User: The target is a DUF86 domain-containing protein from Actinomycetota, and the binder is a nanobody.

Target sequence: MTRDDQQRLLDILECVNDLAQISKLTLNDFLSNKIAQRAAERLLEIIGEAANSLGEEFKARHGGVEWRQLIALRHLLAHHYHRVDPQQIWIVITAQIPELVYSLGSDVR

Starting nanobody: QLQLVESGGGLVQAGGSMRLSCAASRNVLLASPGWHRQAPGKQRELVAKISSEGTDYADSVKGRFTISRDNTKNTVYLQMNSLKVEDTAVYYCAANYMIRPPTYWGQGTQVTVSS

How does this design sit on the target?

Advisor: Nothing here is measured; all structures and effects on binding are computed. Numbering is sequential along each chain, with no antibody scheme.

All three CDR loops meet a largely helical site. In CDR1, R26 forms a salt bridge with target D85, while L29 and L30 lie against target L76, R83, V84, Q88 and I89. In CDR2, K49 and D56 pair with target E66 and R68. CDR3 runs along target G63 to E66 and rests on the helix bearing V92, Q96 and L100.

User: Taking this as the parent sequence, does Y97E weaken binding?

Advisor: Yes, it is predicted to, severely. In CDR3, Y97 hydrogen-bonds to target Q88 and packs against Q88, I91, V92 and Q96. With glutamate, no reliable pose emerges. A charged group is probably a poor replacement for a ring on this partly hydrophobic patch.

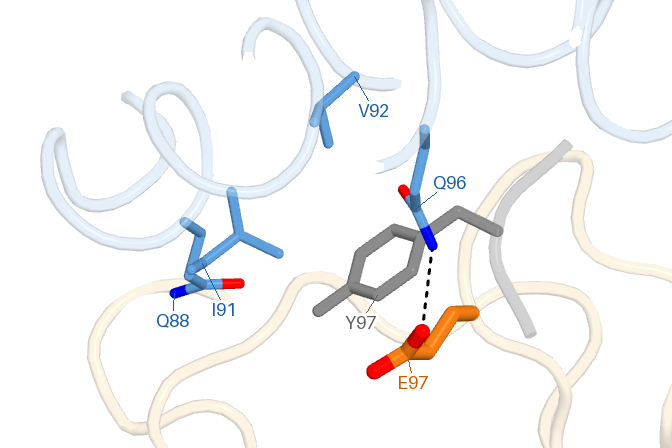
Y97E beside target Q88, I91, V92 and Q96, with the old side chain gray, the new one orange and target residues blue. Only one of the repeated predictions is pictured each time, with dashes for its possible hydrogen bonds; the discussion ignores those that don't recur across predictions.

User: What is your best estimate of whether Y97I strengthens, weakens or preserves binding?

Advisor: It weakens it greatly, by this estimate. Isoleucine is hydrophobic, yet the binder cannot be placed with confidence. This suggests that spanning target Q88 to Q96 takes tyrosine's reach or flat shape as well.

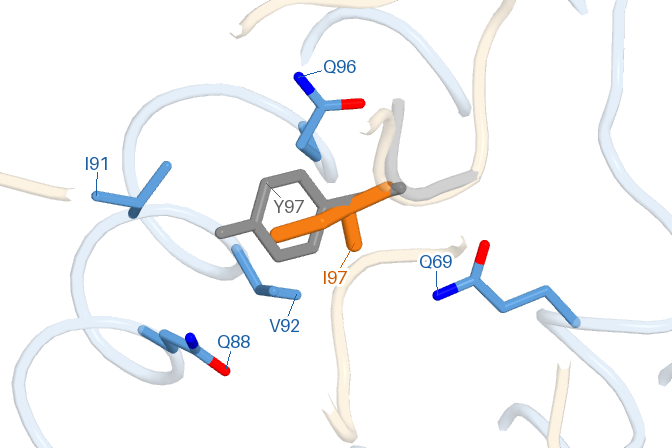
Y97I with target Q69, Q88, I91, V92 and Q96.

User: Categorise V28G: affinity-enhancing, affinity-reducing or affinity-neutral.

Advisor: Strongly affinity-reducing, as modelled. V28 in CDR1 only grazes target Q88, so its contacts do not explain why the variant lacks a dependable pose. Glycine may loosen the loop that positions its neighbours.

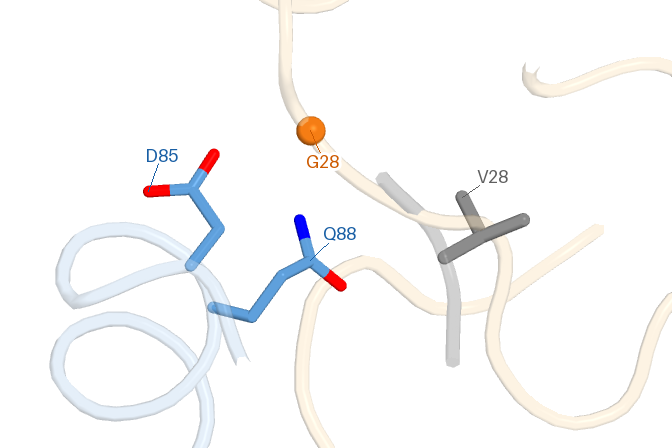
V28G laid onto the parent's pose, with target D85 and Q88.

User: Is R100S expected to be affinity-enhancing or affinity-reducing?

Advisor: Expected to be reducing. R100 in CDR3 forms a salt bridge with target E66 and hydrogen-bonds to the backbone of target G63 and G64. The variant's placement is uncertain, plausibly because serine has neither arginine's charge nor its length.

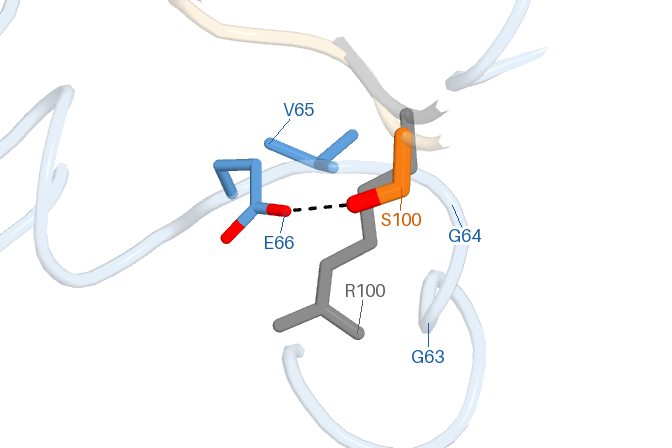
R100S with target G63, G64, V65 and E66.

User: If N96P were made, would you call the result a stronger or weaker binder?

Advisor: Much weaker, by prediction. N96 in CDR3 touches and hydrogen-bonds to target E66, and the variant finds no convincing pose. Proline cannot donate a hydrogen bond and may also distort the loop.

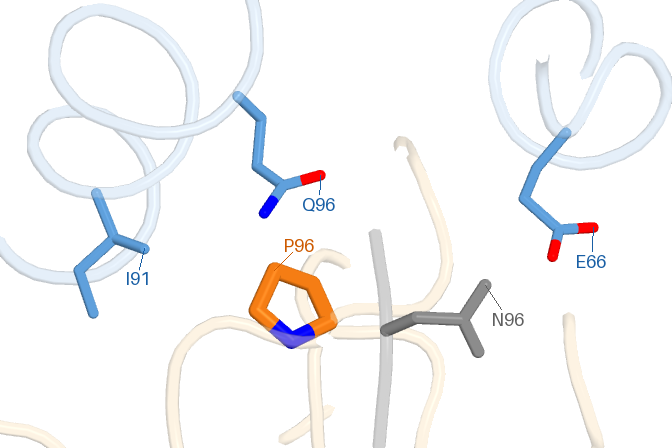
N96P with target E66, I91 and Q96.

User: Predict the outcome of N27T on complex formation.

Advisor: Complex formation is predicted to be strongly disfavoured. N27 in CDR1 hydrogen-bonds to the backbone of target R83 and, through its own backbone, to target Q88. Threonine leaves the pose unresolved; although polar, it may be too short or too branched to keep that arrangement.

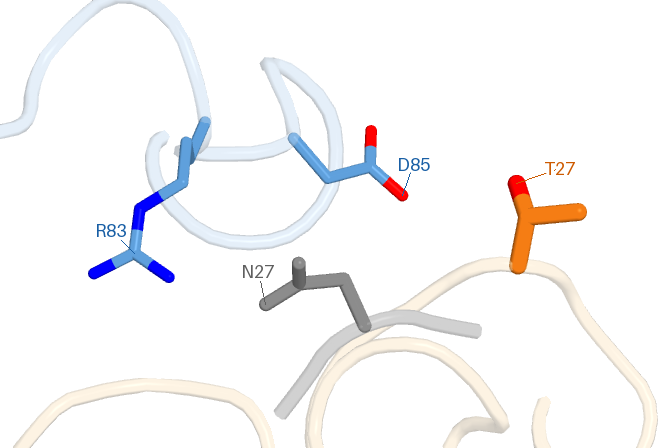
N27T laid onto the parent's pose, with target R83 and D85.

User: Does Y97G weaken binding?

Advisor: Yes, the predicted loss is large. Glycine removes the whole side chain that covers target I91 and V92, and no trustworthy pose remains. Extra loop flexibility may compound the lost packing.

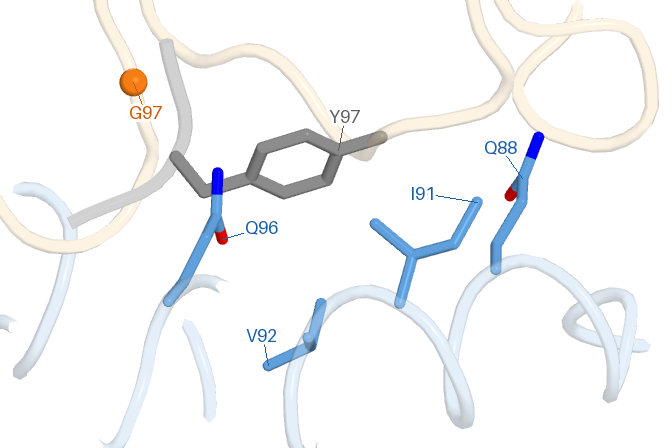
Y97G with target Q88, I91, V92 and Q96.

User: Could you estimate whether R100L strengthens, weakens or preserves binding?

Advisor: It weakens it sharply, by this estimate. Leucine cannot reproduce arginine's salt bridge to target E66 or its side-chain hydrogen bond to target G63, and the binding mode becomes uncertain. A greasy group seems to suit this polar spot even less than serine does.

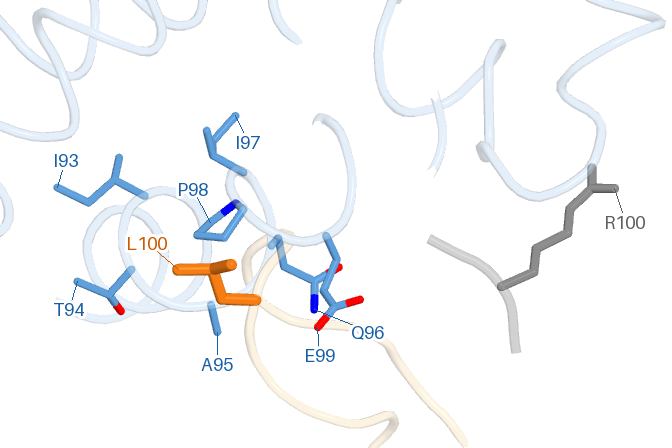
R100L laid onto the parent's pose, with target I93 through E99.

User: Categorise M98F: affinity-enhancing, affinity-reducing or affinity-neutral.

Advisor: Affinity-enhancing, as computed. M98 in CDR3 sits among target L70, V92, Q96 and I97. Phenylalanine keeps that packing and the backbone hydrogen bond with target E66, and also reaches target Q69 and L73. The ring probably fills this mostly hydrophobic pocket better, outweighing the loss of a backbone hydrogen bond to target Q96 and of binder L30's contact with target I89. M98F joins the parent sequence.

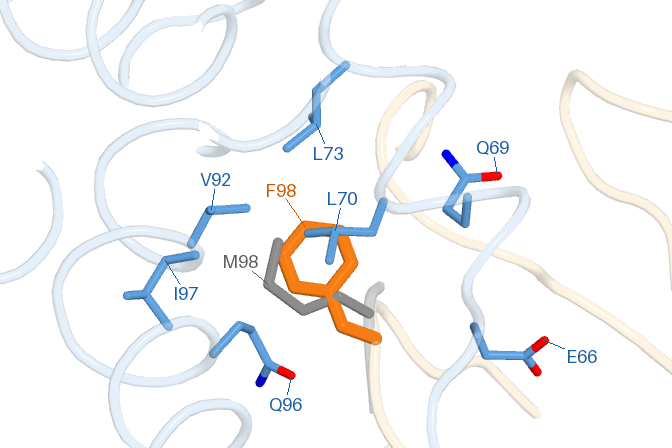
M98F with target E66, Q69, L70, L73, V92, Q96 and I97.

User: On this new parent, is R100S expected to enhance or reduce affinity?

Advisor: Expected to reduce it again. Serine keeps the backbone hydrogen bond with target G64 and hydrogen-bonds to target E66. However, the salt bridge, the packing against both residues and the bond to target G63 disappear. A neutral hydrogen bond apparently cannot replace all that.

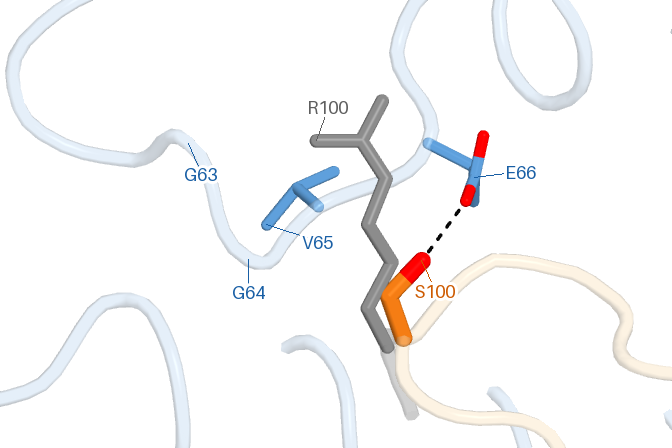
R100S with target G63 through E66.

User: Would Y97E make this parent a stronger or weaker binder?

Advisor: Far weaker, as modelled. In this parent, Y97 lies against target Q88, I91, V92 and Q96 without its hydrogen bond to Q88. Glutamate still yields no credible pose, which points to the ring's packing as the important feature.

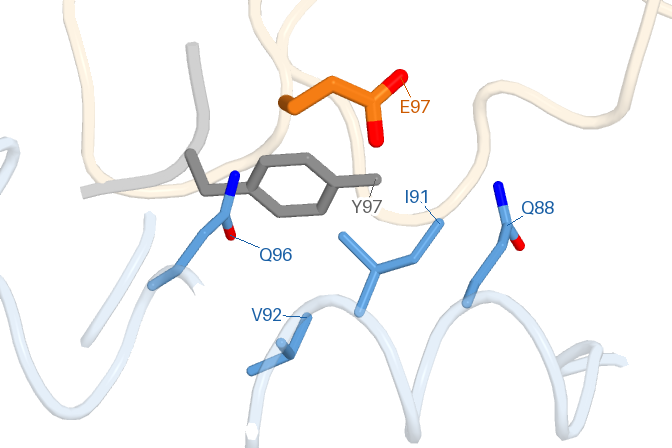
Y97E with target Q88, I91, V92 and Q96.

User: Predict how Y97S affects complex formation.

Advisor: It is predicted to be heavily disfavoured. Serine retains a hydroxyl but has no ring to lay over target I91 and V92, a likely reason that the binder has no settled placement.

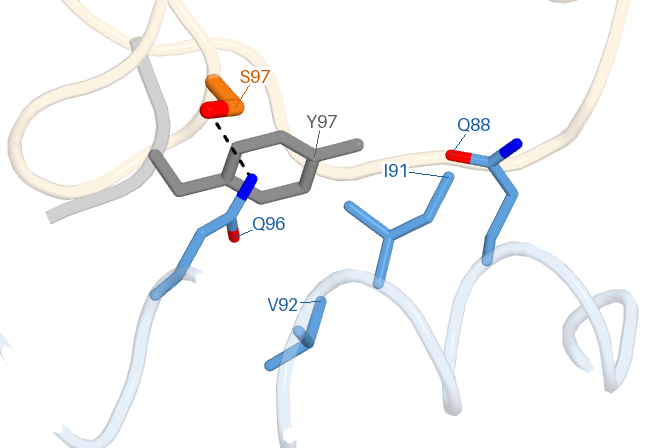
Y97S with target Q88, I91, V92 and Q96.

User: Does A31L weaken binding?

Advisor: No, it is predicted to strengthen it. Alanine and leucine at this CDR1 position both merely brush target Q69 and Q88, so direct contacts do not explain the gain. Nearby, binder R26 regains its salt bridge with target D85, and binder L29 and S32 pick up packing against target R83 and Q69, respectively. Binder N27, L29 and L30 lose hydrogen bonds to target Q88. Leucine may work by resettling the loop. The parent sequence now carries A31L/M98F.

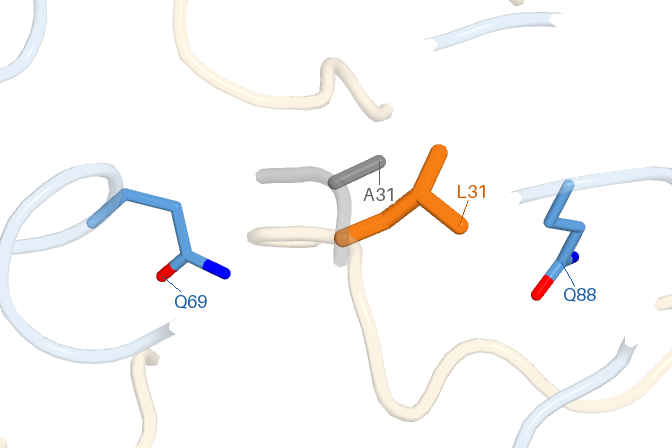
A31L with target Q69 and Q88.

User: By your best estimate, does Y97N strengthen, weaken or preserve binding?

Advisor: It weakens it greatly, by this estimate. Asparagine keeps contact with target Q96 but gives up Q88, I91 and V92, while other contacts shift in both directions. It appears too small and polar to cover tyrosine's patch.

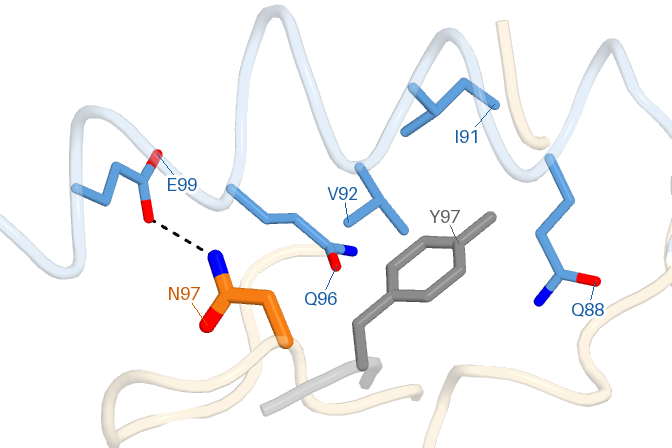
Y97N with target Q88, I91, V92, Q96 and E99.

User: Categorise L30Y: affinity-enhancing, affinity-reducing or affinity-neutral.

Advisor: Affinity-reducing, by prediction. L30 in CDR1 nestles against target L76, V84, Q88 and I89. Tyrosine trades V84 for target L73 and D85, and hydrogen-bonds to the D85 backbone. Binder L29 and Y97 also gain hydrogen bonds, while binder F98 loses contact with target Q69. These contacts do not readily explain the decline; perhaps the larger, more polar ring fits a leucine-sized space poorly.

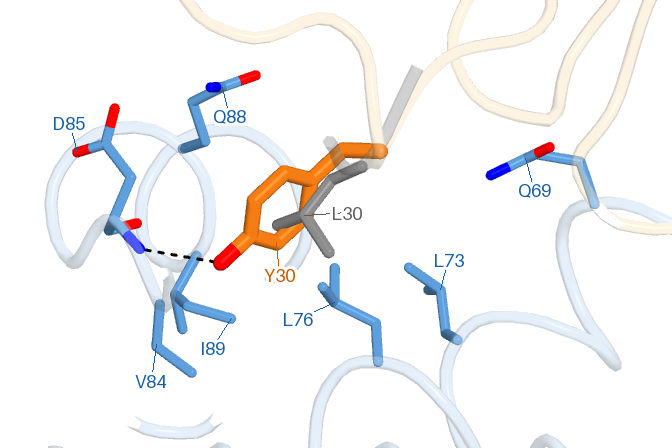
L30Y with target L73, L76, V84, D85, Q88 and I89.

User: Is S52F expected to be affinity-enhancing or affinity-reducing?

Advisor: Expected to be enhancing. In the current parent, S52 in CDR2 only skims target Q69, A72 and L76. Phenylalanine lies against target A72, H75, L76 and H80, and its backbone hydrogen-bonds to Q69. Binder L29 also gains a backbone hydrogen bond to target Q69, and binder S51 settles against target R68 and Q69. The ring likely covers helix surface that serine leaves exposed. The parent sequence becomes A31L/S52F/M98F.

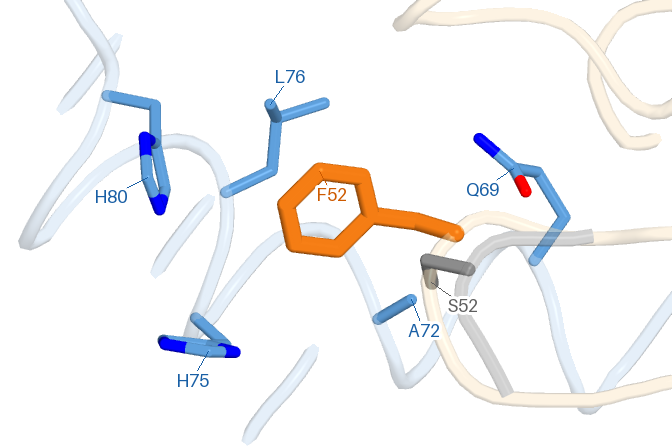
S52F with target Q69, A72, H75, L76 and H80.

User: If Y97Q were made, would the binder be stronger or weaker?

Advisor: Much weaker, as computed. Y97 still rests on target Q88, I91, V92 and Q96 in the parent, and glutamine gives no well-defined pose. Its flexible, polar chain presumably cannot stand in for a broad ring.

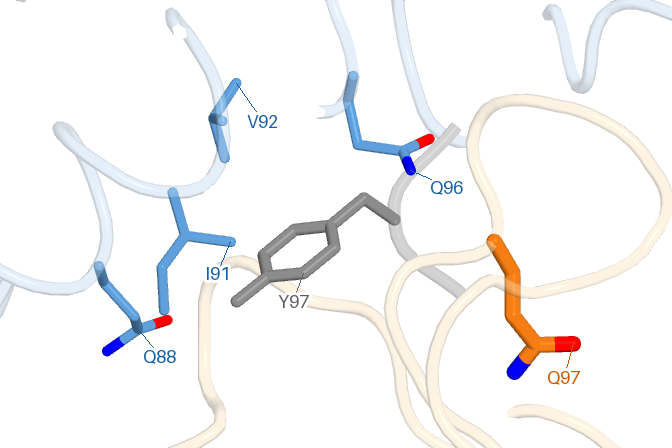
Y97Q with target Q88, I91, V92 and Q96.

User: Predict the outcome of R100G on complex formation.

Advisor: Complex formation is predicted to be disfavoured. Glycine hardly contacts target G64, and arginine's hydrogen bonds and its salt bridge with target E66 are gone. Binder T55 gains a backbone hydrogen bond to target R68, but binder L29, K49 and S51 lose contacts. Losing the charged anchor is the likely cost.

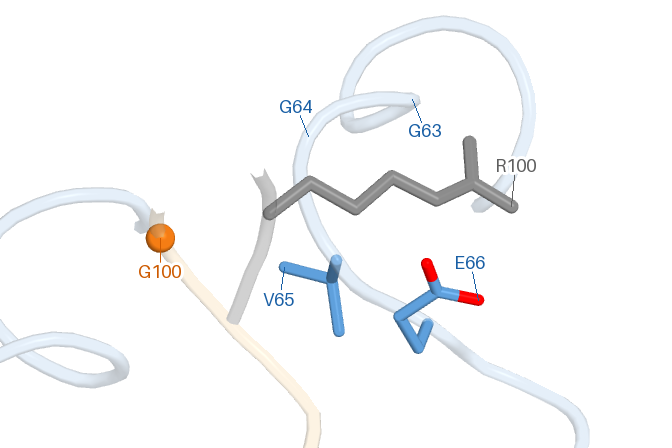
R100G with target G63, G64, V65 and E66.

User: Which design ranks best overall?

Advisor: A31L/S52F/M98F, which is predicted to bind far better than the start and has a confidently modelled interface.

Its sequence: QLQLVESGGGLVQAGGSMRLSCAASRNVLLLSPGWHRQAPGKQRELVAKISFEGTDYADSVKGRFTISRDNTKNTVYLQMNSLKVEDTAVYYCAANYFIRPPTYWGQGTQVTVSS

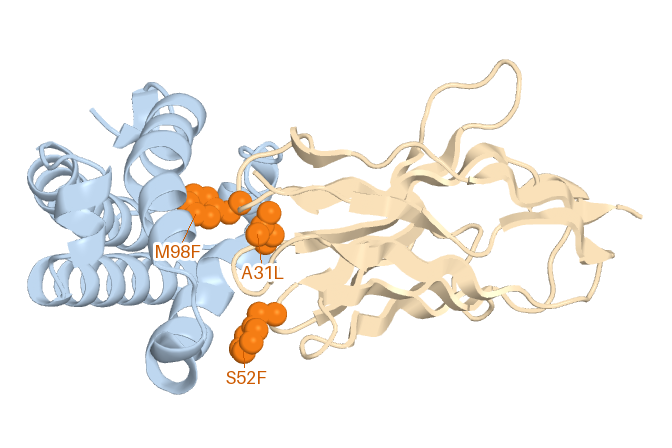
The whole final complex, with the target pale blue, the binder pale orange and the A31L/S52F/M98F side chains as orange spheres.

User: What does this target want from a binder?

Advisor: The predictions favour aromatic rings at three binder positions: Y97 over target I91 and V92, F98 in the pocket lined by target L70, L73 and I97, and F52 against target A72, H75, L76 and H80. They also favour a long, positive side chain at binder position 100, where arginine pairs with target E66 and bonds to the adjacent backbone. In CDR1, they prefer N27 for its hydrogen bonds, leucine at 30 for its fit against target V84 and I89, and V28 and L31, which may support the loop.

They argue against small, polar, acidic or branched aliphatic replacements for binder Y97, and against serine, glycine and especially leucine at 100. Threonine at 27, glycine at 28, tyrosine at 30 and proline at 96 are also disfavoured. On this surface, extra hydrogen bonds do not guarantee better predicted binding, and residues with little direct contact can still matter.